Researcher: How can one minibinder satisfy both the greasy aromatic rings of a helix and the polar and acidic groups along neighboring strands? That is the problem at this site on the PemK-like, MazF-like toxin of a type II toxin-antitoxin system from Trichococcus.

Target: MNETQAYIGAIVKTRFAYHDLETDKIAFKSRPFLIIGAEYDTLPCDFTAFPISKVSTSQNIDPVHDIKVEKERYPKLSLNAEVSYIRVHKIQTIHSSQLAIGMLSSLNETYPELYAEVKDAYRDFFGGLF

Starting binder: DDEQIDRAIEANFRLARALREEFGVRNMDQDEALERFLESPDPEVRRRAARILAGNPAAQIRLLRRRQ

Folding the sequences together gives this model.
């Protein structure tokens, strides 16, 4: 039984709670992540993931470890921004309970060469030291 | 080959568990949290964070590269 395998290589959105100062209520935002690993074969579990975001300050873009994703080139990923970056140098852990219902898309199924490029960039980040 | 990637993924789960157990951290930016603990004014917090980092080579590499 492997409940988590479908998530590997998938883009998901998370729900983040924050205090909205204008309404004085708890509100939520959603952020996309590319999942590359699962803690267990069953839910619930933690996932290892790369954030996908716009990088508003171009000097913060890592030319090797921020993988550019243009919506026009990769429309099946269902990303909203015209340009976003899969940030392999900013790996994070997210818990399965934080996921929005349903996957946004599957990178490894729709664009397997891009997924391989992401994995190569992550491997390069360690420089063979690990 | 994916063996190095698998090792890095497992190390990330170990880091997340250690931060949760030692500090109750459940944030998604665990490298930033670890850096803040390493720079804490409380020497016991620094020692505990240093122990976590010492056991996690992938985190060591990531934090080294963040400082460059």
């Amino acid at each position: 039984m492997n409940e988590t395998q479908a998530y590997i290589g998938a883009i998901v959105k998370t729900r983040f709670a924050y205090h909205d100062l204008e309404t004085d209520k708890i509100a939520f935002k959603s952020r996309p992540f590319l999942i590359i690993g699962a803690e267990y074969d069953t839910l619930p579990c933690d996932f290892t993931a790369f954030p996908i975001s716009k990088v508003s300050t171009s000097q913060n873009i890592d030319p090797v470890h921020d993988i550019k994703v243009e919506k026009e080139r990769y429309p099946k990923l269902s990303l909203n921004a015209e340009v976003s970056y899969i940030r392999v140098h900013k790996i994070q852990t997210i818990h399965s309970s934080q996921l929005a219902i349903g996957m946004l898309s599957s990178l490894n199924e729709t664009y397997p060469e891009l997924y391989a490029e992401v994995k190569d960039a992550y491997r390069d980040f360690f420089g063979g030291l690990f | 080959d994916d063996e190095q990637i698998d090792r890095a993924i497992e190390a990330n789960f170990r880091l997340a568990r250690a931060l949760r157990e030692e500090f109750g951290v459940r944030n998604m930016d665990q490298d930033e949290a670890l850096e803040r603990f390493l720079e804490s004014p409380d020497p016991e917090v620094r020692r505990r964070a240093a122990r976590i980092l010492a056991g996690n080579p992938a985190a060591q590499i990531r934090l080294l590269r963040r400082r460059q």

Modeller: All structures and effects on binding here are computed, not measured. Each trial edits the reference, the best binder so far, and is compared with it.

Researcher: What about Ala11Ile with Arg66Tyr? Ala11 has no consistent partner, and Arg66 sits near the target's like-charged Lys90.

Modeller: Predicted binding is much weaker, and the binder cannot be placed reliably. Removing a repulsion seems helpful, so the contacts don't explain this.

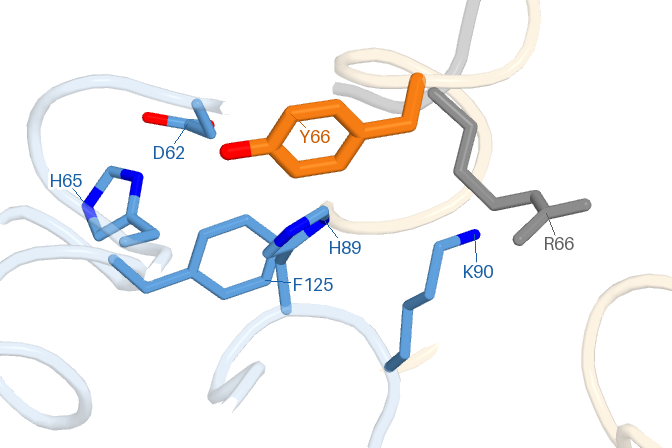
Arg66Tyr overlaid on the reference pose near target Lys90, with the old side chain gray, the new orange and target residues blue. The close-ups each come from a single predicted structure, whose polar contacts are dashed; the text follows the consensus of the predictions, so the two can differ.

Researcher: And Ile5Val with Arg20Leu, in helix 1? Ile5 touches target Lys119, Tyr122 and Arg123; Arg20 forms a salt bridge with target Asp46.

Modeller: The pair is predicted to weaken binding greatly. No dependable arrangement emerges, perhaps because valine fills less space and leucine cannot pair with an acid.

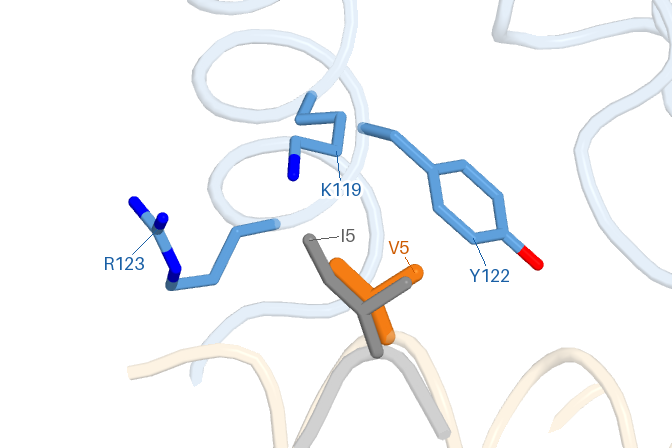
Ile5Val beside target Lys119, Tyr122 and Arg123.

Researcher: Suppose Ile5Glu comes with Gln4Val? Gln4 only grazes the target around Arg123 and Phe126.

Modeller: That is expected to be a far weaker binder. Its placement is uncertain; glutamate may suit the nearby positive charges but replace isoleucine's nonpolar contacts poorly.

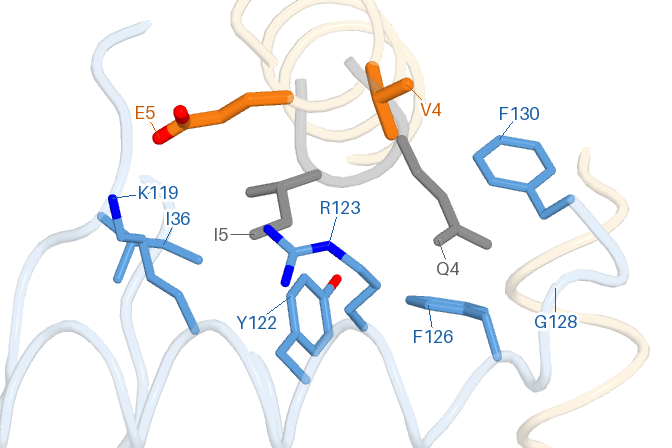
Ile5Glu and Gln4Val overlaid on the reference pose near target Tyr122, Arg123 and Phe126.

Researcher: What of Arg7Glu with Phe13Tyr? Arg7 touches target Phe130 and hydrogen-bonds to its backbone. Phe13 covers target Gly37 to Glu39 and Asp46 to Thr48.

Modeller: They are predicted to destabilize the complex severely, leaving its geometry unclear. Losing arginine's hydrogen bond or crowding in a hydroxyl could be responsible.

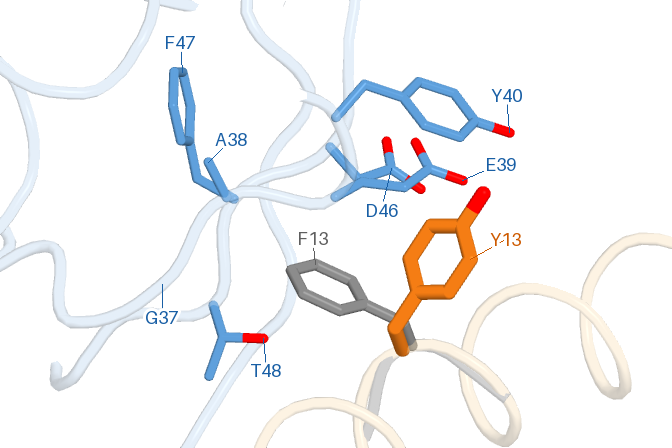
Phe13Tyr overlaid on the reference pose near target Glu39, Asp46 and Thr48.

Researcher: And Asp2Thr with Ala11Ile? Asp2 forms salt bridges with target Lys119 and Arg123.

Modeller: Predicted binding is far weaker, without a trustworthy placement. Threonine lacks the charge for those bridges, though isoleucine's bulk may also matter.

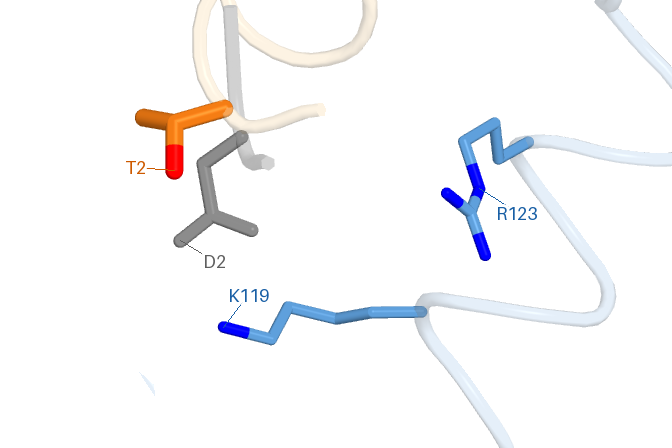
Asp2Thr beside target Lys119 and Arg123.

Researcher: How about Ile9Glu with Phe13Trp? Ile9 rests against target Ile36, Gly37 and Thr48, adjoining Phe13's patch.

Modeller: This is predicted to be highly deleterious. The binding mode is unresolved; a buried charge and an oversized ring are both plausible causes.

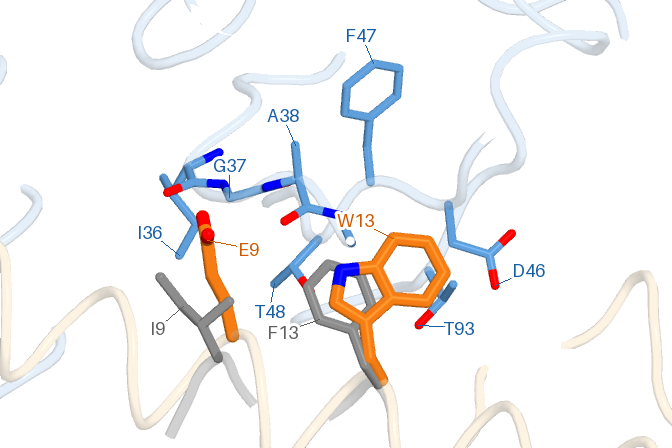
Phe13Trp and Ile9Glu overlaid on the reference pose near target Ile36, Gly37 and Thr48.

Researcher: Asp29Ser with Ala58Met? Loop residue Asp29 brushes target Gln92, while Ala58 in helix 4 meets target Phe126 and Phe130.

Modeller: A much weaker binder is expected. With no reliable geometry, the contacts offer no clear reason.

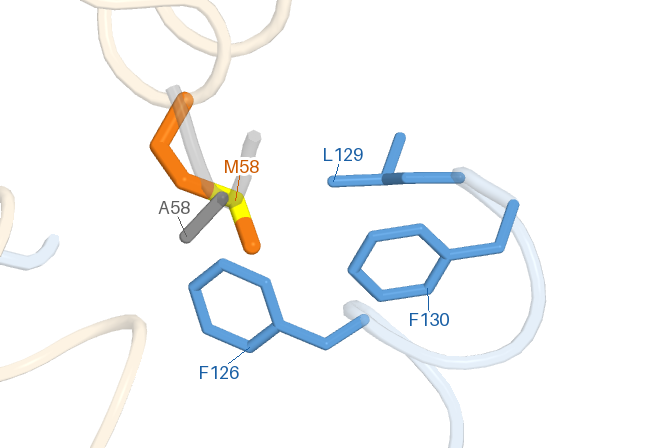
Ala58Met beside target Phe126, Leu129 and Phe130.

Researcher: What about Ala58Phe, facing those same rings, with Gln4Trp at the lightly engaged position in helix 1?

Modeller: Predicted binding is stronger, and both edits enter the reference. Trp4 lies against target Tyr122, Arg123 and Phe126, and Phe58 against target Phe126 and Phe130. Added aromatic surface probably outweighs the contacts lost: binder Asp2's bridge to target Arg123, binder Ile5's contact with target Tyr122, and binder Arg7's hydrogen bond. Neither edit can take sole credit.

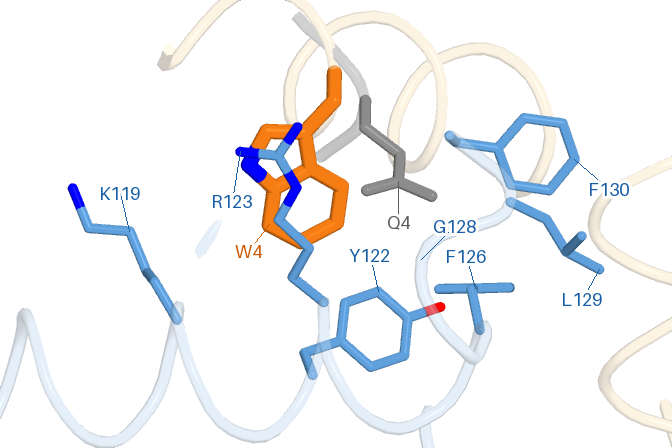
Gln4Trp beside target Tyr122, Arg123 and Phe126.

Researcher: Suppose Trp4Ala replaces that ring, alongside Asn27Asp, where the loop skims target Thr93?

Modeller: That is predicted to weaken binding sharply. Ala4 has no lasting contact, and Asp27 only grazes target His95 and Gln98. Binder Asp2 and Ile5 regain contacts, but binder Arg62 leaves target Phe125. The missing indole seems the likeliest cost.

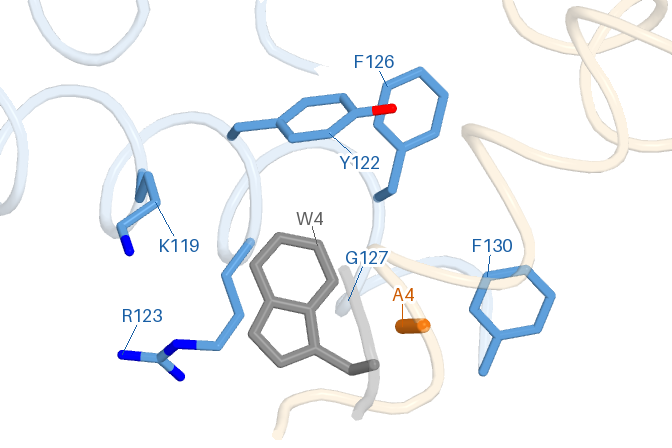
Trp4Ala beside target Tyr122, Arg123 and Phe126.

Researcher: And Val25Ile with Gln30Pro? Val25 has no regular partner; Gln30 in helix 2 hydrogen-bonds to target Thr93's side chain and backbone.

Modeller: The pair is predicted to destabilize the complex greatly, and placement becomes uncertain. Proline cannot replace those bonds and may distort the helix.

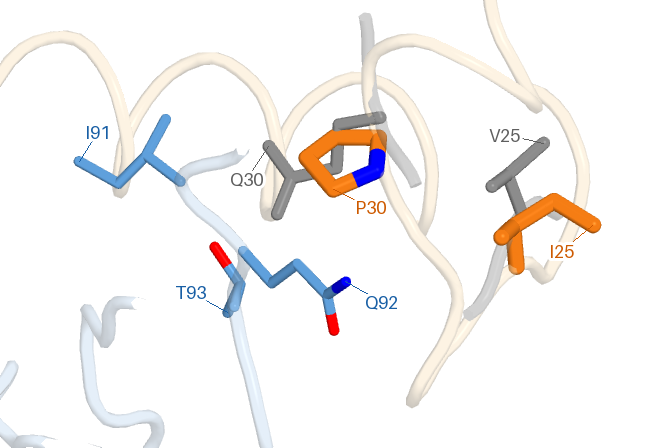
Gln30Pro and Val25Ile with target Ile91, Gln92 and Thr93.

Researcher: What about Gln30Asn at that contact, with Phe13His where the ring covers target Glu39 and Thr48?

Modeller: Together they are predicted to strengthen binding greatly, and both join the reference. His13 keeps much of the packing and adds hydrogen bonds to the target's Glu39 backbone and Thr48. Asn30 bonds to target Thr93's side chain only. A compact polar ring probably suits this partly polar patch.

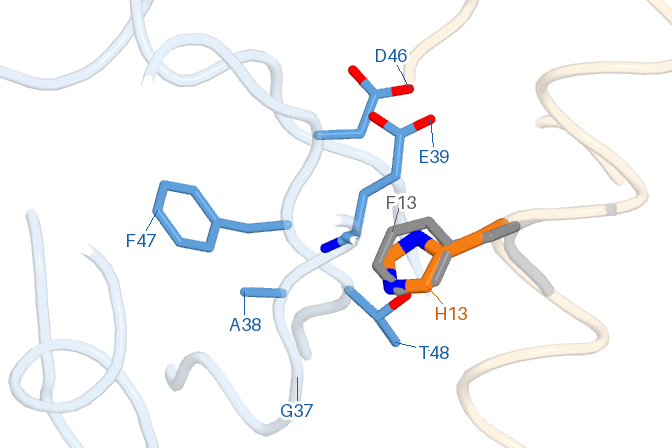
Phe13His beside target Ala38, Glu39 and Thr48.

Researcher: Suppose His13Phe reverses that edit, alongside Asn12Gln? Asn12 hydrogen-bonds to target Thr48 and Thr93 and touches target Ile91.

Modeller: Predicted binding is much weaker. Phe13 packs without hydrogen bonds, and Gln12 bonds only to target Thr93. Binder Arg26, Met28 and Pro57 also lose contacts. Leaving target Thr48 without either bond may be costly.

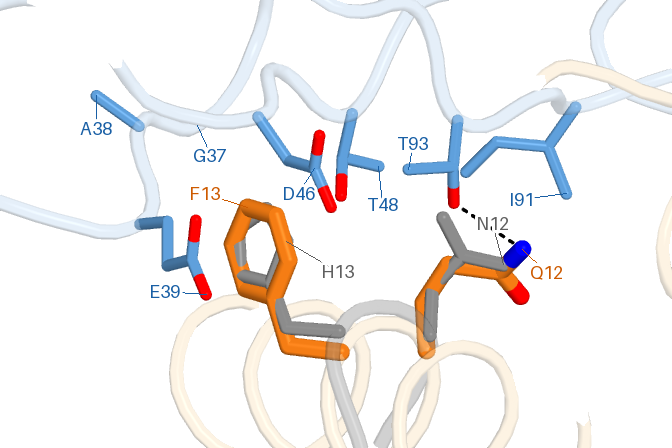
His13Phe and Asn12Gln beside target Glu39, Thr48 and Thr93.

Researcher: What about Asn27Asp with Trp4Asp, where the indole meets target Tyr122, Arg123 and Phe126?

Modeller: This is expected to be a far weaker binder, with no convincing orientation. A small acid is probably a poor match for those aromatic rings.

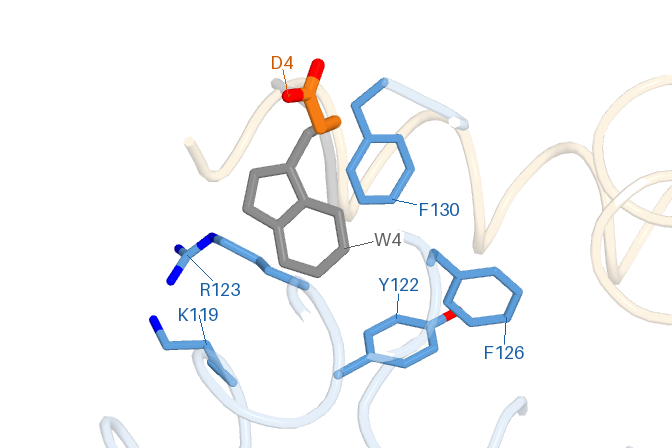
Trp4Asp beside target Tyr122, Arg123 and Phe126.

Researcher: And Asn12Ser with Phe58Tyr? Asn12 links the two target threonines, and Phe58 contacts target Phe126 and Phe130.

Modeller: They are predicted to be strongly deleterious, leaving the arrangement unresolved. Serine may be too short to link both, and tyrosine may bury an unpaired hydroxyl.

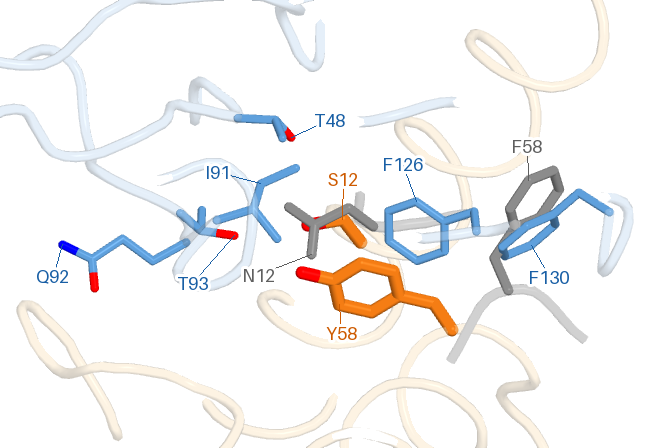
Asn12Ser and Phe58Tyr with target Thr48, Thr93, Phe126 and Phe130.

Researcher: How does His13Phe fare with Asp29Asn? His13 has its hydrogen bonds, while Asp29 hardly reaches target Gln92.

Modeller: Predicted binding is far weaker. Phe13 again offers only packing, and Asn29 stays peripheral. That points toward histidine's hydrogen bonds, although the loop also loses a charge.

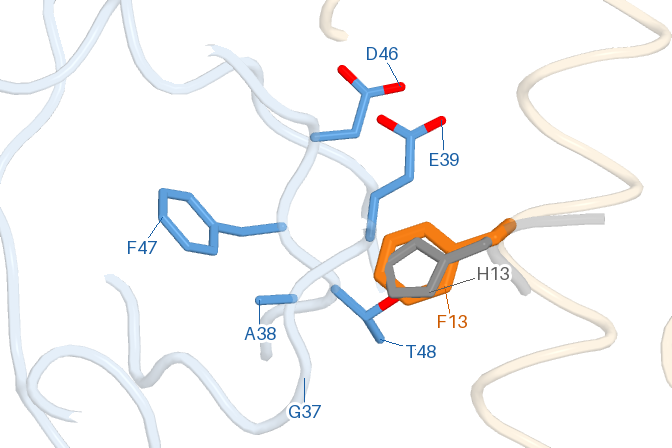
His13Phe beside target Glu39, Phe47 and Thr48.

Researcher: What of Met28Trp with Pro57Leu? Loop residue Met28 touches target Phe33 and bonds backbone to backbone with target Thr93. Pro57 meets target Phe130.

Modeller: These are predicted to weaken binding markedly. Trp28 keeps methionine's contacts and adds target Phe16, Arg31 and Gln92. However, Leu57 and binder Phe58 lose target Phe130, and binder Trp4 loses target Tyr122. Disturbing that aromatic cluster may outweigh the additions.

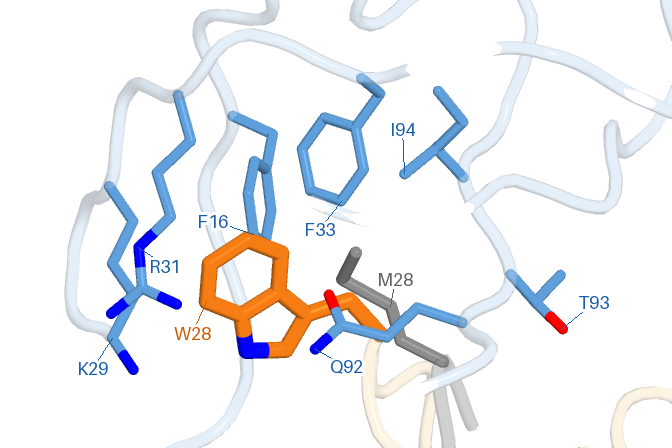
Met28Trp beside target Phe16, Arg31, Phe33 and Gln92.

Researcher: And Arg17Lys with Phe58Tyr? Arg17 forms a salt bridge with target Glu39; Phe58 faces the target phenylalanines.

Modeller: A much weaker binder is expected, with no reliable placement. Lysine keeps the charge, so suspicion falls on tyrosine's hydroxyl, though shorter reach could matter.

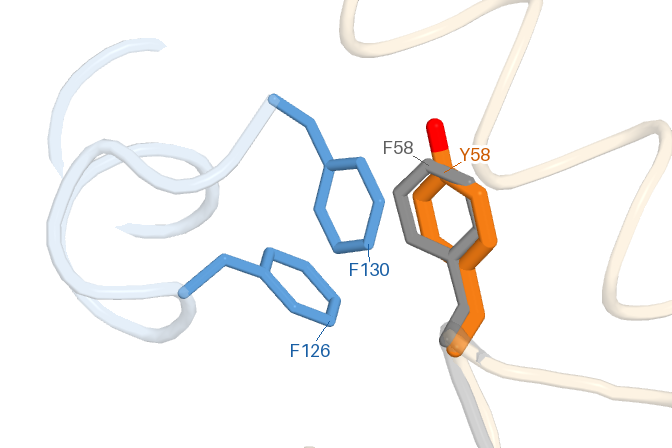
Phe58Tyr overlaid on the reference pose near target Phe126 and Phe130.

Researcher: Arg7Ala with His13Arg? Arg7 now only brushes target Phe130, while His13 bonds to target Glu39 and Thr48.

Modeller: They are predicted to destabilize the complex severely, and its geometry is uncertain. Despite nearby acids, long, flexible arginine probably cannot reproduce histidine's fit.

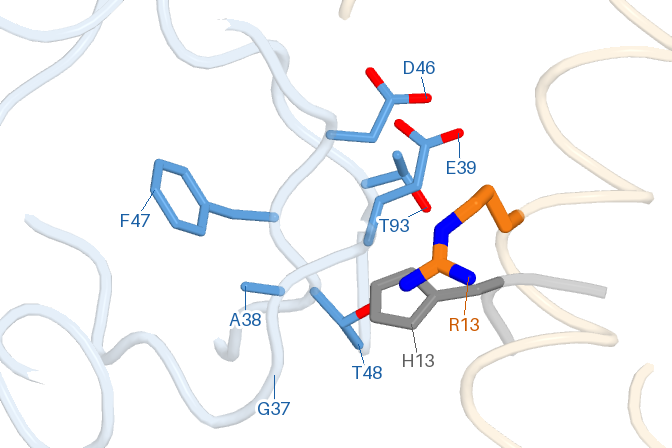
His13Arg beside target Glu39, Asp46 and Thr48.

Researcher: Which design comes out best overall?

Modeller: The one carrying Gln4Trp, Phe13His, Gln30Asn and Ala58Phe, whose predicted binding is far stronger than the starting binder's.

Final binder: DDEWIDRAIEANHRLARALREEFGVRNMDNDEALERFLESPDPEVRRRAARILAGNPFAQIRLLRRRQ

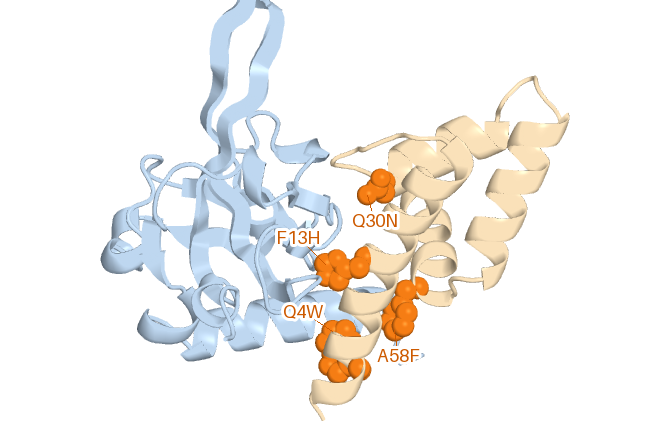
The final complex, with the target pale blue, the binder pale orange and side chains that differ from the start as orange spheres.

Researcher: So what does this target want?

Modeller: The predictions favor aromatic packing on the target's Tyr122, Phe126 and Phe130, supplied by binder Trp4 and Phe58 with nonpolar support from Pro57 and Ile61. Along the target's strands they favor compact hydrogen-bonding side chains: binder Asn12, His13 and Asn30 serve target Thr48, Thr93 and the Glu39 backbone. Binder Ile9 and Met28 add nonpolar contact, Arg17, Arg20 and Arg26 pair with the target's acidic Glu39 and Asp46, and binder Arg62 and Arg65 cover target Phe125.

They disfavor variants with small residues at binder position 4, acids at 5 or 9, methionine or tyrosine at 58, proline at 30, larger side chains at 13, or replacements for Asn12 or Pro57. Because every edit comes paired with another, each single-position preference remains an inference.